Designing a nanobody against a TfoX N-terminal domain

The binder covers a set of strands and their neighboring loops on the TfoX N-terminal domain-containing protein of Rubellimicrobium mesophilum. This surface mixes nonpolar side chains with charged ones, mostly positive. All structures and outcomes here are computed predictions about the interface, not measurements.

Target sequence: MDLAMRDRDLEQRLRADLTTRDGITETTMFGSLAFLLRGNLLACASHEGLLARLGRGNEGWALALPGVTTPMSGTRSMKGWVRLPPGLAADPALRARVLDAATAFVASLPPK

Starting nanobody (VHH): EVQLVESGGGLVQAGGSLRLSCVASGINIRFSFMAWYRQPPGNERDWVATIIDDDIDYADSVKGRFTVSRDNAKNTLYLQMNSLEPEDTATYYCWDMMIDIWGQGTLVTVSS

A model of the two together, with the target as the first chain:
Amino acid sequence: MDLAMRDRDLEQRLRADLTTRDGITETTMFGSLAFLLRGNLLACASHEGLLARLGRGNEGWALALPGVTTPMSGTRSMKGWVRLPPGLAADPALRARVLDAATAFVASLPPK
Amino acid sequence: EVQLVESGGGLVQAGGSLRLSCVASGINIRFSFMAWYRQPPGNERDWVATIIDDDIDYADSVKGRFTVSRDNAKNTLYLQMNSLEPEDTATYYCWDMMIDIWGQGTLVTVSS
């Protein structure tokens, strides 16, 4: 049951944004499509929007934008990650800025 | 179908150690956003730890005593609990944060 919560339009947008970048691969998660940069988790697409890995201490500019949130684990925030709901994730300029920041951070990690 | 099955709970004396396992099926734990929670008898569920890729956070009350790890080949998440105290008595749950799936829980009882 890998398709129940997928957002295929967002997946296509992320694929178009990311496929030209060196070292990008995809893997399917339940309810989402995950993108990896040299084996490190970069971003996920689901019906809840774009989840992007900016890194701890790098997410402040994004969280200052209306509608951008830190994803939650129960009552705890997922530090270093941001979520753009589908409406914001549809904005190509904002999506590109978020993906560029995520790529810069994840590229600094050791490859897997 | 996605399932999470915890095991390894039991009765242990204060100062002792236990290792809990959370075996996943239907998802790839390598890319999952996972957490450990615990529910002390008669109390609300408390956050213990979160693991996202290689990024791990711990609640202050367990930091230095508990360690989260993952065995991707066995699709299993672990919680190594050392220097156990009676206050650690609880039912322990693993949780996939992205798809909101919980295990059935495993009871840990720490006697003085």
């Amino acid at each position: 049951m890998d398709l129940a919560m997928r957002d295929r339009d967002l997946e296509q947008r992320l694929r178009a944004d990311l496929t030209t970048r060196d070292g990008i691969t995809e893997t399917t998660m339940f309810g989402s499509l995950a993108f990896l940069l040299r084996g490190n988790l970069l971003a996920c697409a689901s019906h809840e929007g774009l989840l992007a890995r900016l890194g701890r201490g790098n997410e402040g500019w994004a969280l200052a934008l209306p509608g951008v949130t830190t994803p939650m684990s129960g009552t705890r925030s997922m530090k270093g990650w941001v979520r753009l709901p589908p409406g914001l994730a549809a904005d190509p300029a904002l999506r590109a800025r978020v993906l560029d920041a995520a790529t810069a951070f994840v590229a600094s990690l050791p490859p897997k | 179908e996605v399932q999470l099955v915890e095991s390894g709970g039991g009765l242990v004396q204060a100062g002792g150690s236990l290792r809990l396992s959370c075996v996943a099926s239907g998802i790839n734990i390598r890319f999952s956003f996972m957490a450990w929670y615990r529910q002390p008898p008669g109390n609300e569920r408390d956050w213990v730890a979160t693991i996202i890729d290689d990024d791990i956070d711990y609640a202050d009350s367990v930091k230095g005593r508990f360690t989260v790890s993952r065995d991707n080949a066995k699709n299993t998440l672990y919680l190594q609990m050392n220097s156990l105290e009676p206050e650690d008595t609880a039912t322990y749950y693993c949780w996939d944060m992205m798809i909101d799936i919980w295990g059935q829980g495993t009871l840990v009882t720490v006697s003085s």

Numbering is sequential along each chain, without antibody conventions. Mutations are always in the binder, and each design is made from and compared with the running best, initially the starting nanobody.

1. The first design models F31I with I99A, and the pair appears to enhance binding. In CDR1, the smaller isoleucine keeps the packing on target T27 and M29 but gives up L36. In CDR3, alanine still touches target F30. Neither site seems to need its original bulk, though the contacts do not explain the gain. Both mutations carry forward.

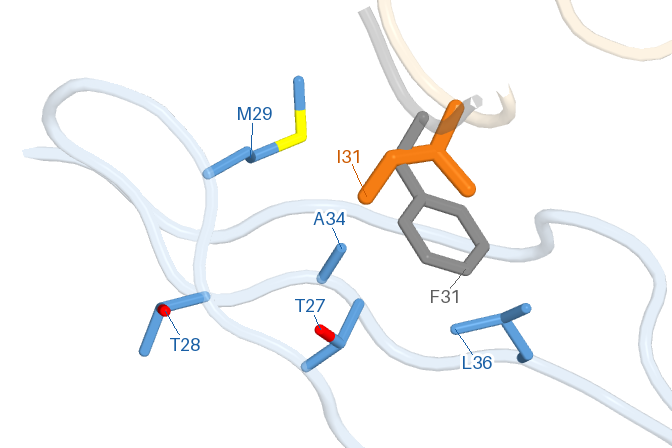
F31I near target T27, M29 and L36, with the old side chain gray, the new one orange and target residues blue. Throughout, dashed lines are the polar contacts of just the one model drawn; only those that persist from model to model count as bonds in the text.

2. The model suggests that I52L with M97R leaves affinity much higher than before. In CDR2, leucine keeps target W81 and exchanges M78 for L41. In CDR3, methionine lay against target M78, whereas arginine forms a salt bridge with E48 and a hydrogen bond to the M72 backbone. These polar contacts are a plausible source of the gain, although the mutations arrive together. This becomes the running best.

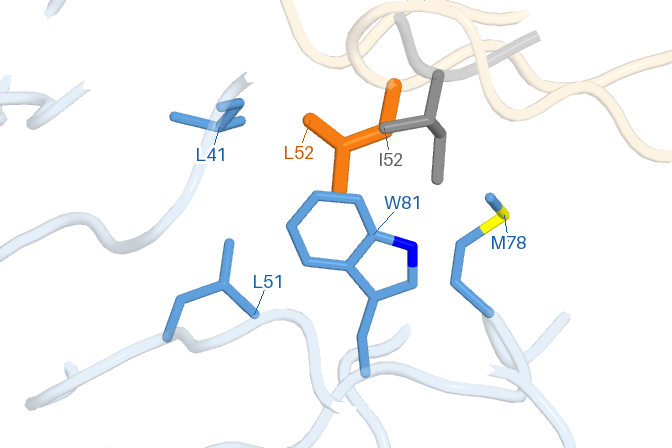
I52L among target L41, L51, M78 and W81.

3. For L52R with D54S, the predicted verdict is detrimental. Arginine at 52 trades packing on target L41 and W81 for M78 and brings a positive charge near R56. Serine at 54 only grazes target R53 and K112, where aspartate made salt bridges. Both changes probably suit this basic patch poorly, and neither is kept.

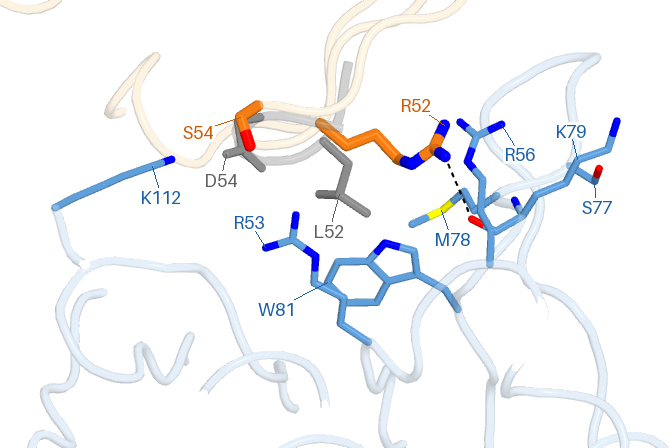
L52R and D54S near target R53, R56, W81 and K112.

4. For the F33W variant, predicted binding improves. Phenylalanine at this CDR1 position rests on target P71 and S73. Tryptophan keeps these and also reaches L51, M72 and M78, suggesting that the larger ring better fills the space beside the target loop. Binder T50 loses its hydrogen bond to target S73, evidently a tolerable cost. F33W carries forward.

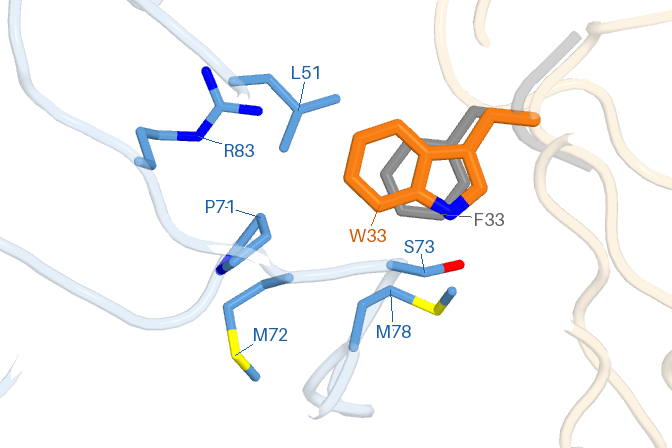
F33W beside target L51, P71, M72, S73 and M78.

5. R30E with M98N seems to enhance predicted affinity. The CDR1 arginine only brushed target L36 and G39, and glutamate finds no lasting partner. In CDR3, asparagine preserves methionine's packing on target F30 and adds a hydrogen bond to its backbone. That bond may help, as may the extra negative charge near a basic surface, but the effects cannot be separated. Both mutations join the running best.

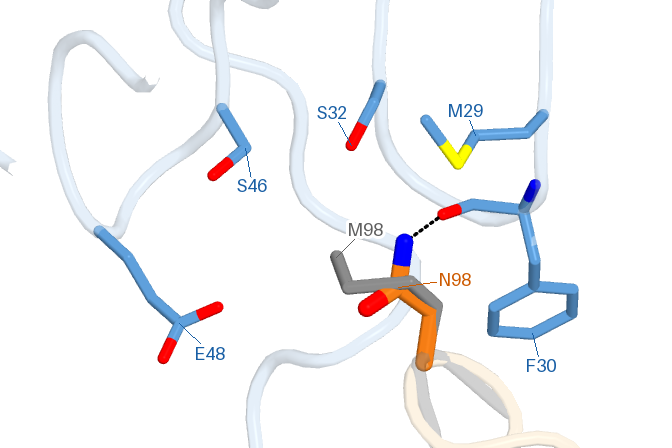
M98N near target M29, F30 and E48.

6. D53H with D55I may render the binder less potent in the model. In CDR2, D53 hydrogen-bonds to the target L41 backbone and pairs with K112; histidine instead lies against L36 and L41 and bonds to the G39 backbone. Isoleucine at 55 still touches target R53 and W81, but lacks aspartate's salt bridges to R53 and R56 and its hydrogen bond to W81. Packing apparently cannot replace the charge pairing, and the aspartates stay.

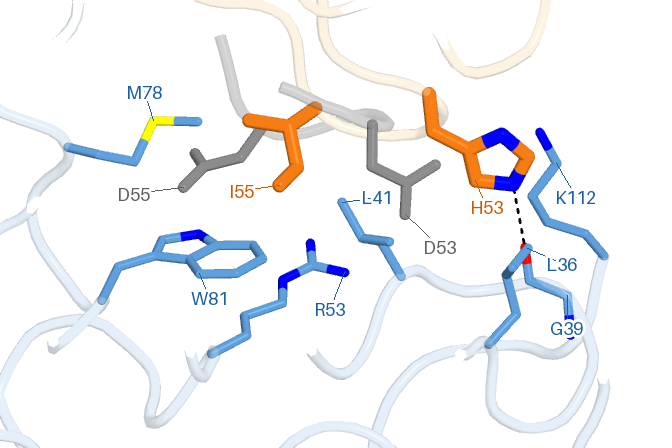
D53H and D55I near target L41, R53, W81 and K112.

7. Modeled together, R97E and N98K appear to impair binding severely. Glutamate at 97 still touches target S73 but loses the links to E48 and the M72 backbone. Lysine at 98 takes over the E48 salt bridge, yet sits near target R83 and loses the F30 backbone bond. Moving the positive charge along CDR3 seems a poor substitute for the previous arrangement, which is retained.

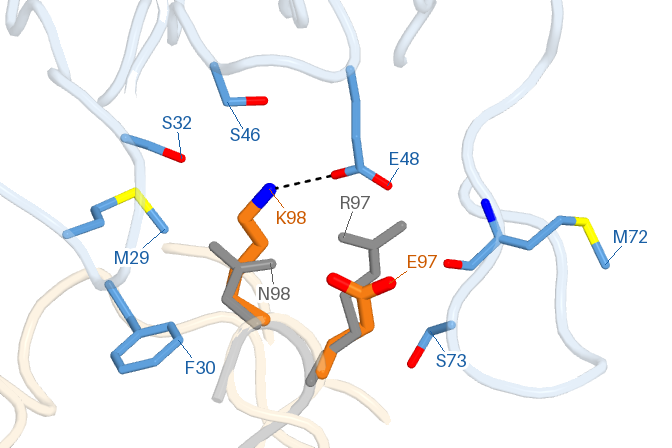
R97E and N98K near target F30, E48, M72 and S73.

8. According to the model, W33F with D55S leaves affinity far lower than before. Phenylalanine touches target P71, S73 and M78 but misses M72. Serine keeps the hydrogen bond to target W81 while losing the salt bridges to R53 and R56. Design 4 already favors tryptophan at 33, and the lost charge probably adds to the damage. Both mutations are dropped.

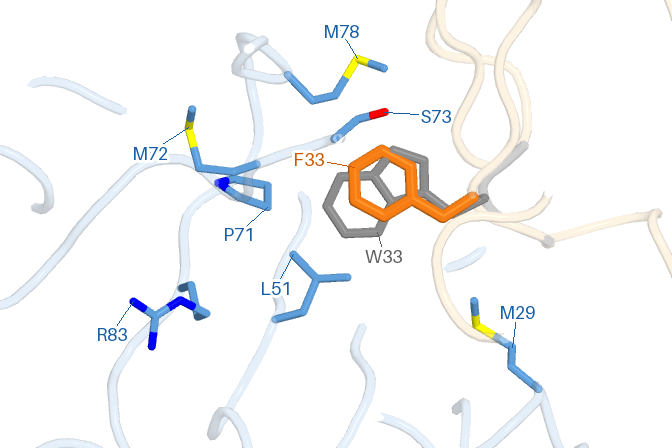
W33F beside target P71, M72, S73 and M78.

9. A99S is predicted to be inconsequential. Serine sits against target F30 just as alanine does, and its hydroxyl gains no hydrogen bond. Either small side chain seems adequate here, and the running best keeps alanine.

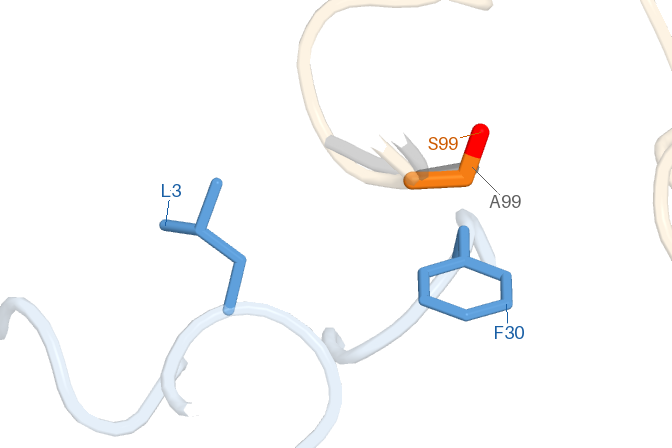
A99S beside target L3 and F30.

10. With L52M, modeled binding probably deteriorates. Leucine nestles against target L41, M78 and W81, while methionine exchanges M78 for L51. Both are nonpolar, so the difference may lie in shape or in the cost of ordering a more flexible chain. Leucine stays.

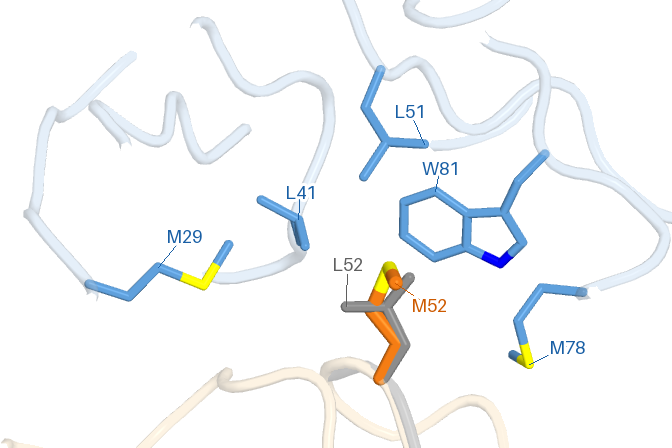
L52M among target L41, L51, M78 and W81.

11. I31V with R97I seems to diminish predicted affinity sharply. The variant has no reliable placement on the target, so its contacts cannot be read. Valine shortens a side chain that touched target T27, M29 and L36, and isoleucine cannot reproduce arginine's bonds to target E48 and M72. The latter is the more drastic chemical change, but this pair cannot assign blame. Neither is kept.

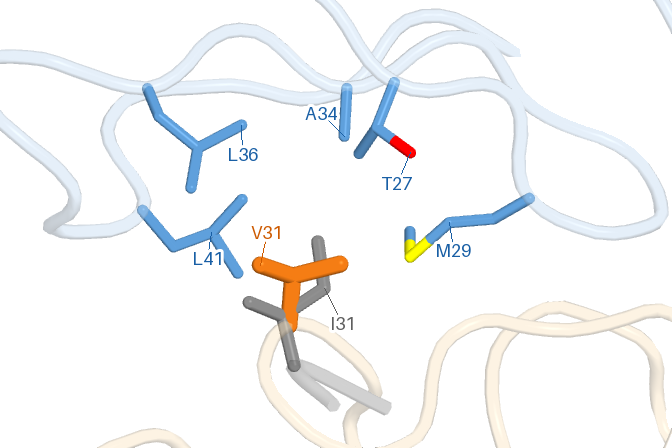
I31V near target T27, M29 and L36.

12. D54I with D55S is expected to make the binder much less potent. Again, the model cannot place it with confidence. The mutations remove the CDR2 charges that paired with target K112, R53 and R56, which suggests that this acidic stretch helps position the nanobody. The running best is unchanged.

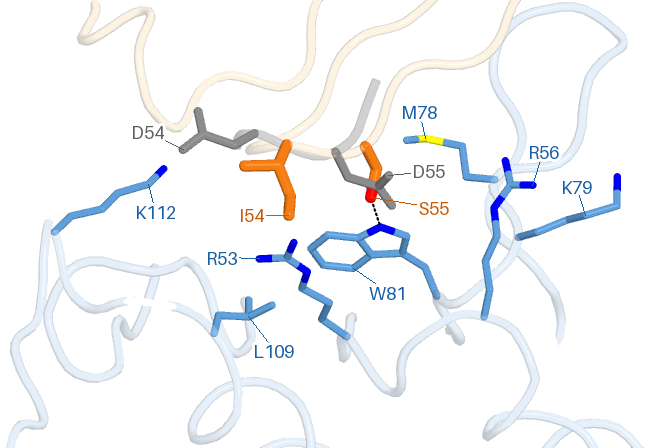
D54I and D55S near target R53, R56, W81 and K112.

13. The next model combines W33Q and A99E, and binding appears greatly impaired. Glutamine hydrogen-bonds to the target M72 backbone but loses tryptophan's packing along P71 to S73. Glutamate at 99 still touches target F30. The whole binder shifts, and its L52 parts from target L41. Losing the broad ring is a likely cause, though a charge beside target F30 may also contribute. The pair is discarded.

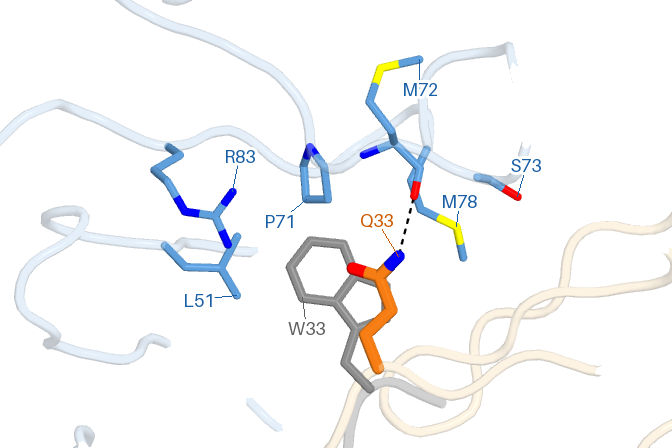
W33Q beside target P71, M72 and S73.

14. The model suggests that W33F with R97F leaves affinity far below the running best. No dependable binding arrangement emerges. Both original side chains hold target M72 and S73, so shrinking one and removing the other's charge and hydrogen-bond donors plausibly loosens the grip on that loop. Neither mutation carries forward.

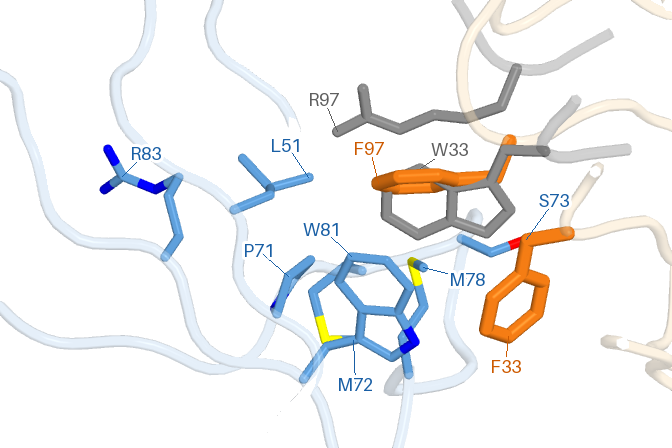
W33F and R97F near target P71, M72, S73 and R83.

15. For R97F with A99I, the computed verdict is strongly detrimental. The binder's position is again uncertain. Isoleucine at 99 could sit against target F30 in the starting nanobody, so suspicion falls mainly on phenylalanine at 97, which cannot pair with target E48. Both are set aside.

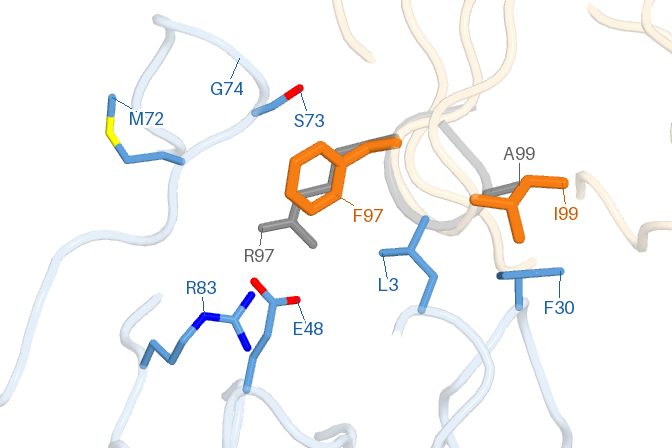
R97F and A99I, laid onto the earlier design's pose, near target F30, E48, M72 and S73.

16. For I31V with S32F, predicted binding persists about unchanged. Valine keeps target M29 and exchanges T27 and L36 for L41. Serine at 32 only skimmed target M29, and phenylalanine makes no stable contact. Binder E30 gains a hydrogen bond to target T27 while binder W33 loses P71 and M72, so gains and losses may cancel. Valine's tolerance here points toward R97I as the problem in design 11. The running best stands.

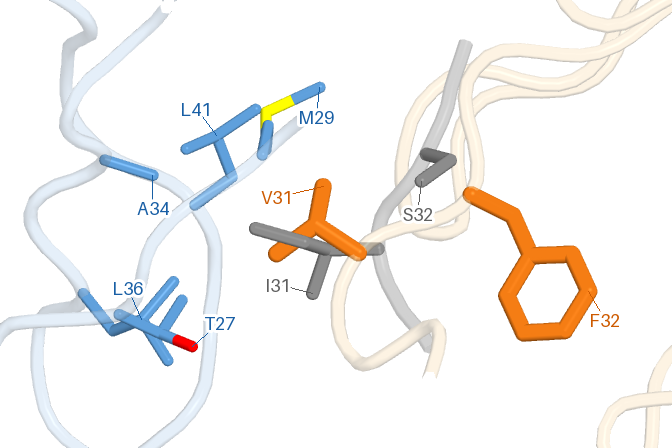
I31V and S32F near target T27, M29, L36 and L41.

17. R97M seems to diminish modeled affinity greatly. Methionine lies against target M72 and S73 but makes neither the E48 salt bridge nor the M72 backbone bond. This single mutation isolates the value of arginine, whose polar contacts apparently outweigh its proximity to the like-charged target R83. It also supports a major role for M97R in design 2. Arginine stays.

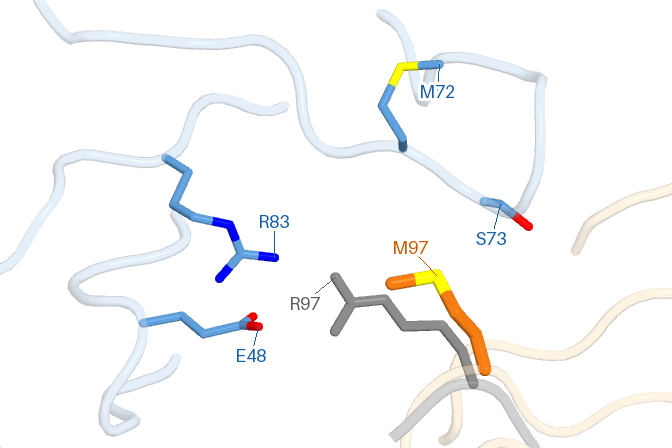
R97M near target E48, M72, S73 and R83.

The overall best is design 5, which carries R30E, F31I, F33W, I52L, M97R, M98N and I99A. It has a confidently modeled interface and is predicted to bind far better than the starting nanobody.

Final sequence: EVQLVESGGGLVQAGGSLRLSCVASGINIEISWMAWYRQPPGNERDWVATILDDDIDYADSVKGRFTVSRDNAKNTLYLQMNSLEPEDTATYYCWDRNADIWGQGTLVTVSS

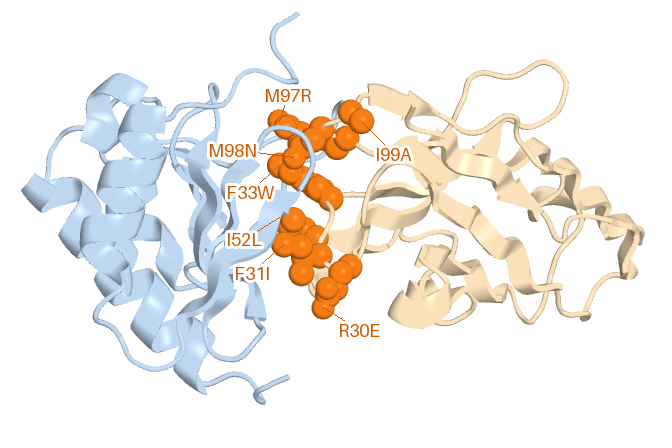
The final complex, with the target pale blue, the binder pale orange and side chains that differ from the start as orange spheres.

The predictions favor a binder that holds the target loop from P71 to S73 with tryptophan at 33 and arginine at 97, the latter also pairing with target E48. In CDR2 they favor leucine at 52, against target L41, M78 and W81, followed by aspartates at 53 to 55 facing target R53, R56 and K112. The evidence for those aspartates is collective, since none is changed alone.

Around target F30, the preferred design has asparagine at 98 for a backbone hydrogen bond and a small residue at 99, where alanine and serine do equally well. Binder position 31 accepts a branched nonpolar side chain against target M29, while 30 and 32 offer little steady contact.

The predictions argue against replacing R97 with a nonpolar or acidic residue, shrinking W33, putting methionine or arginine at 52, or stripping negative charge from CDR2.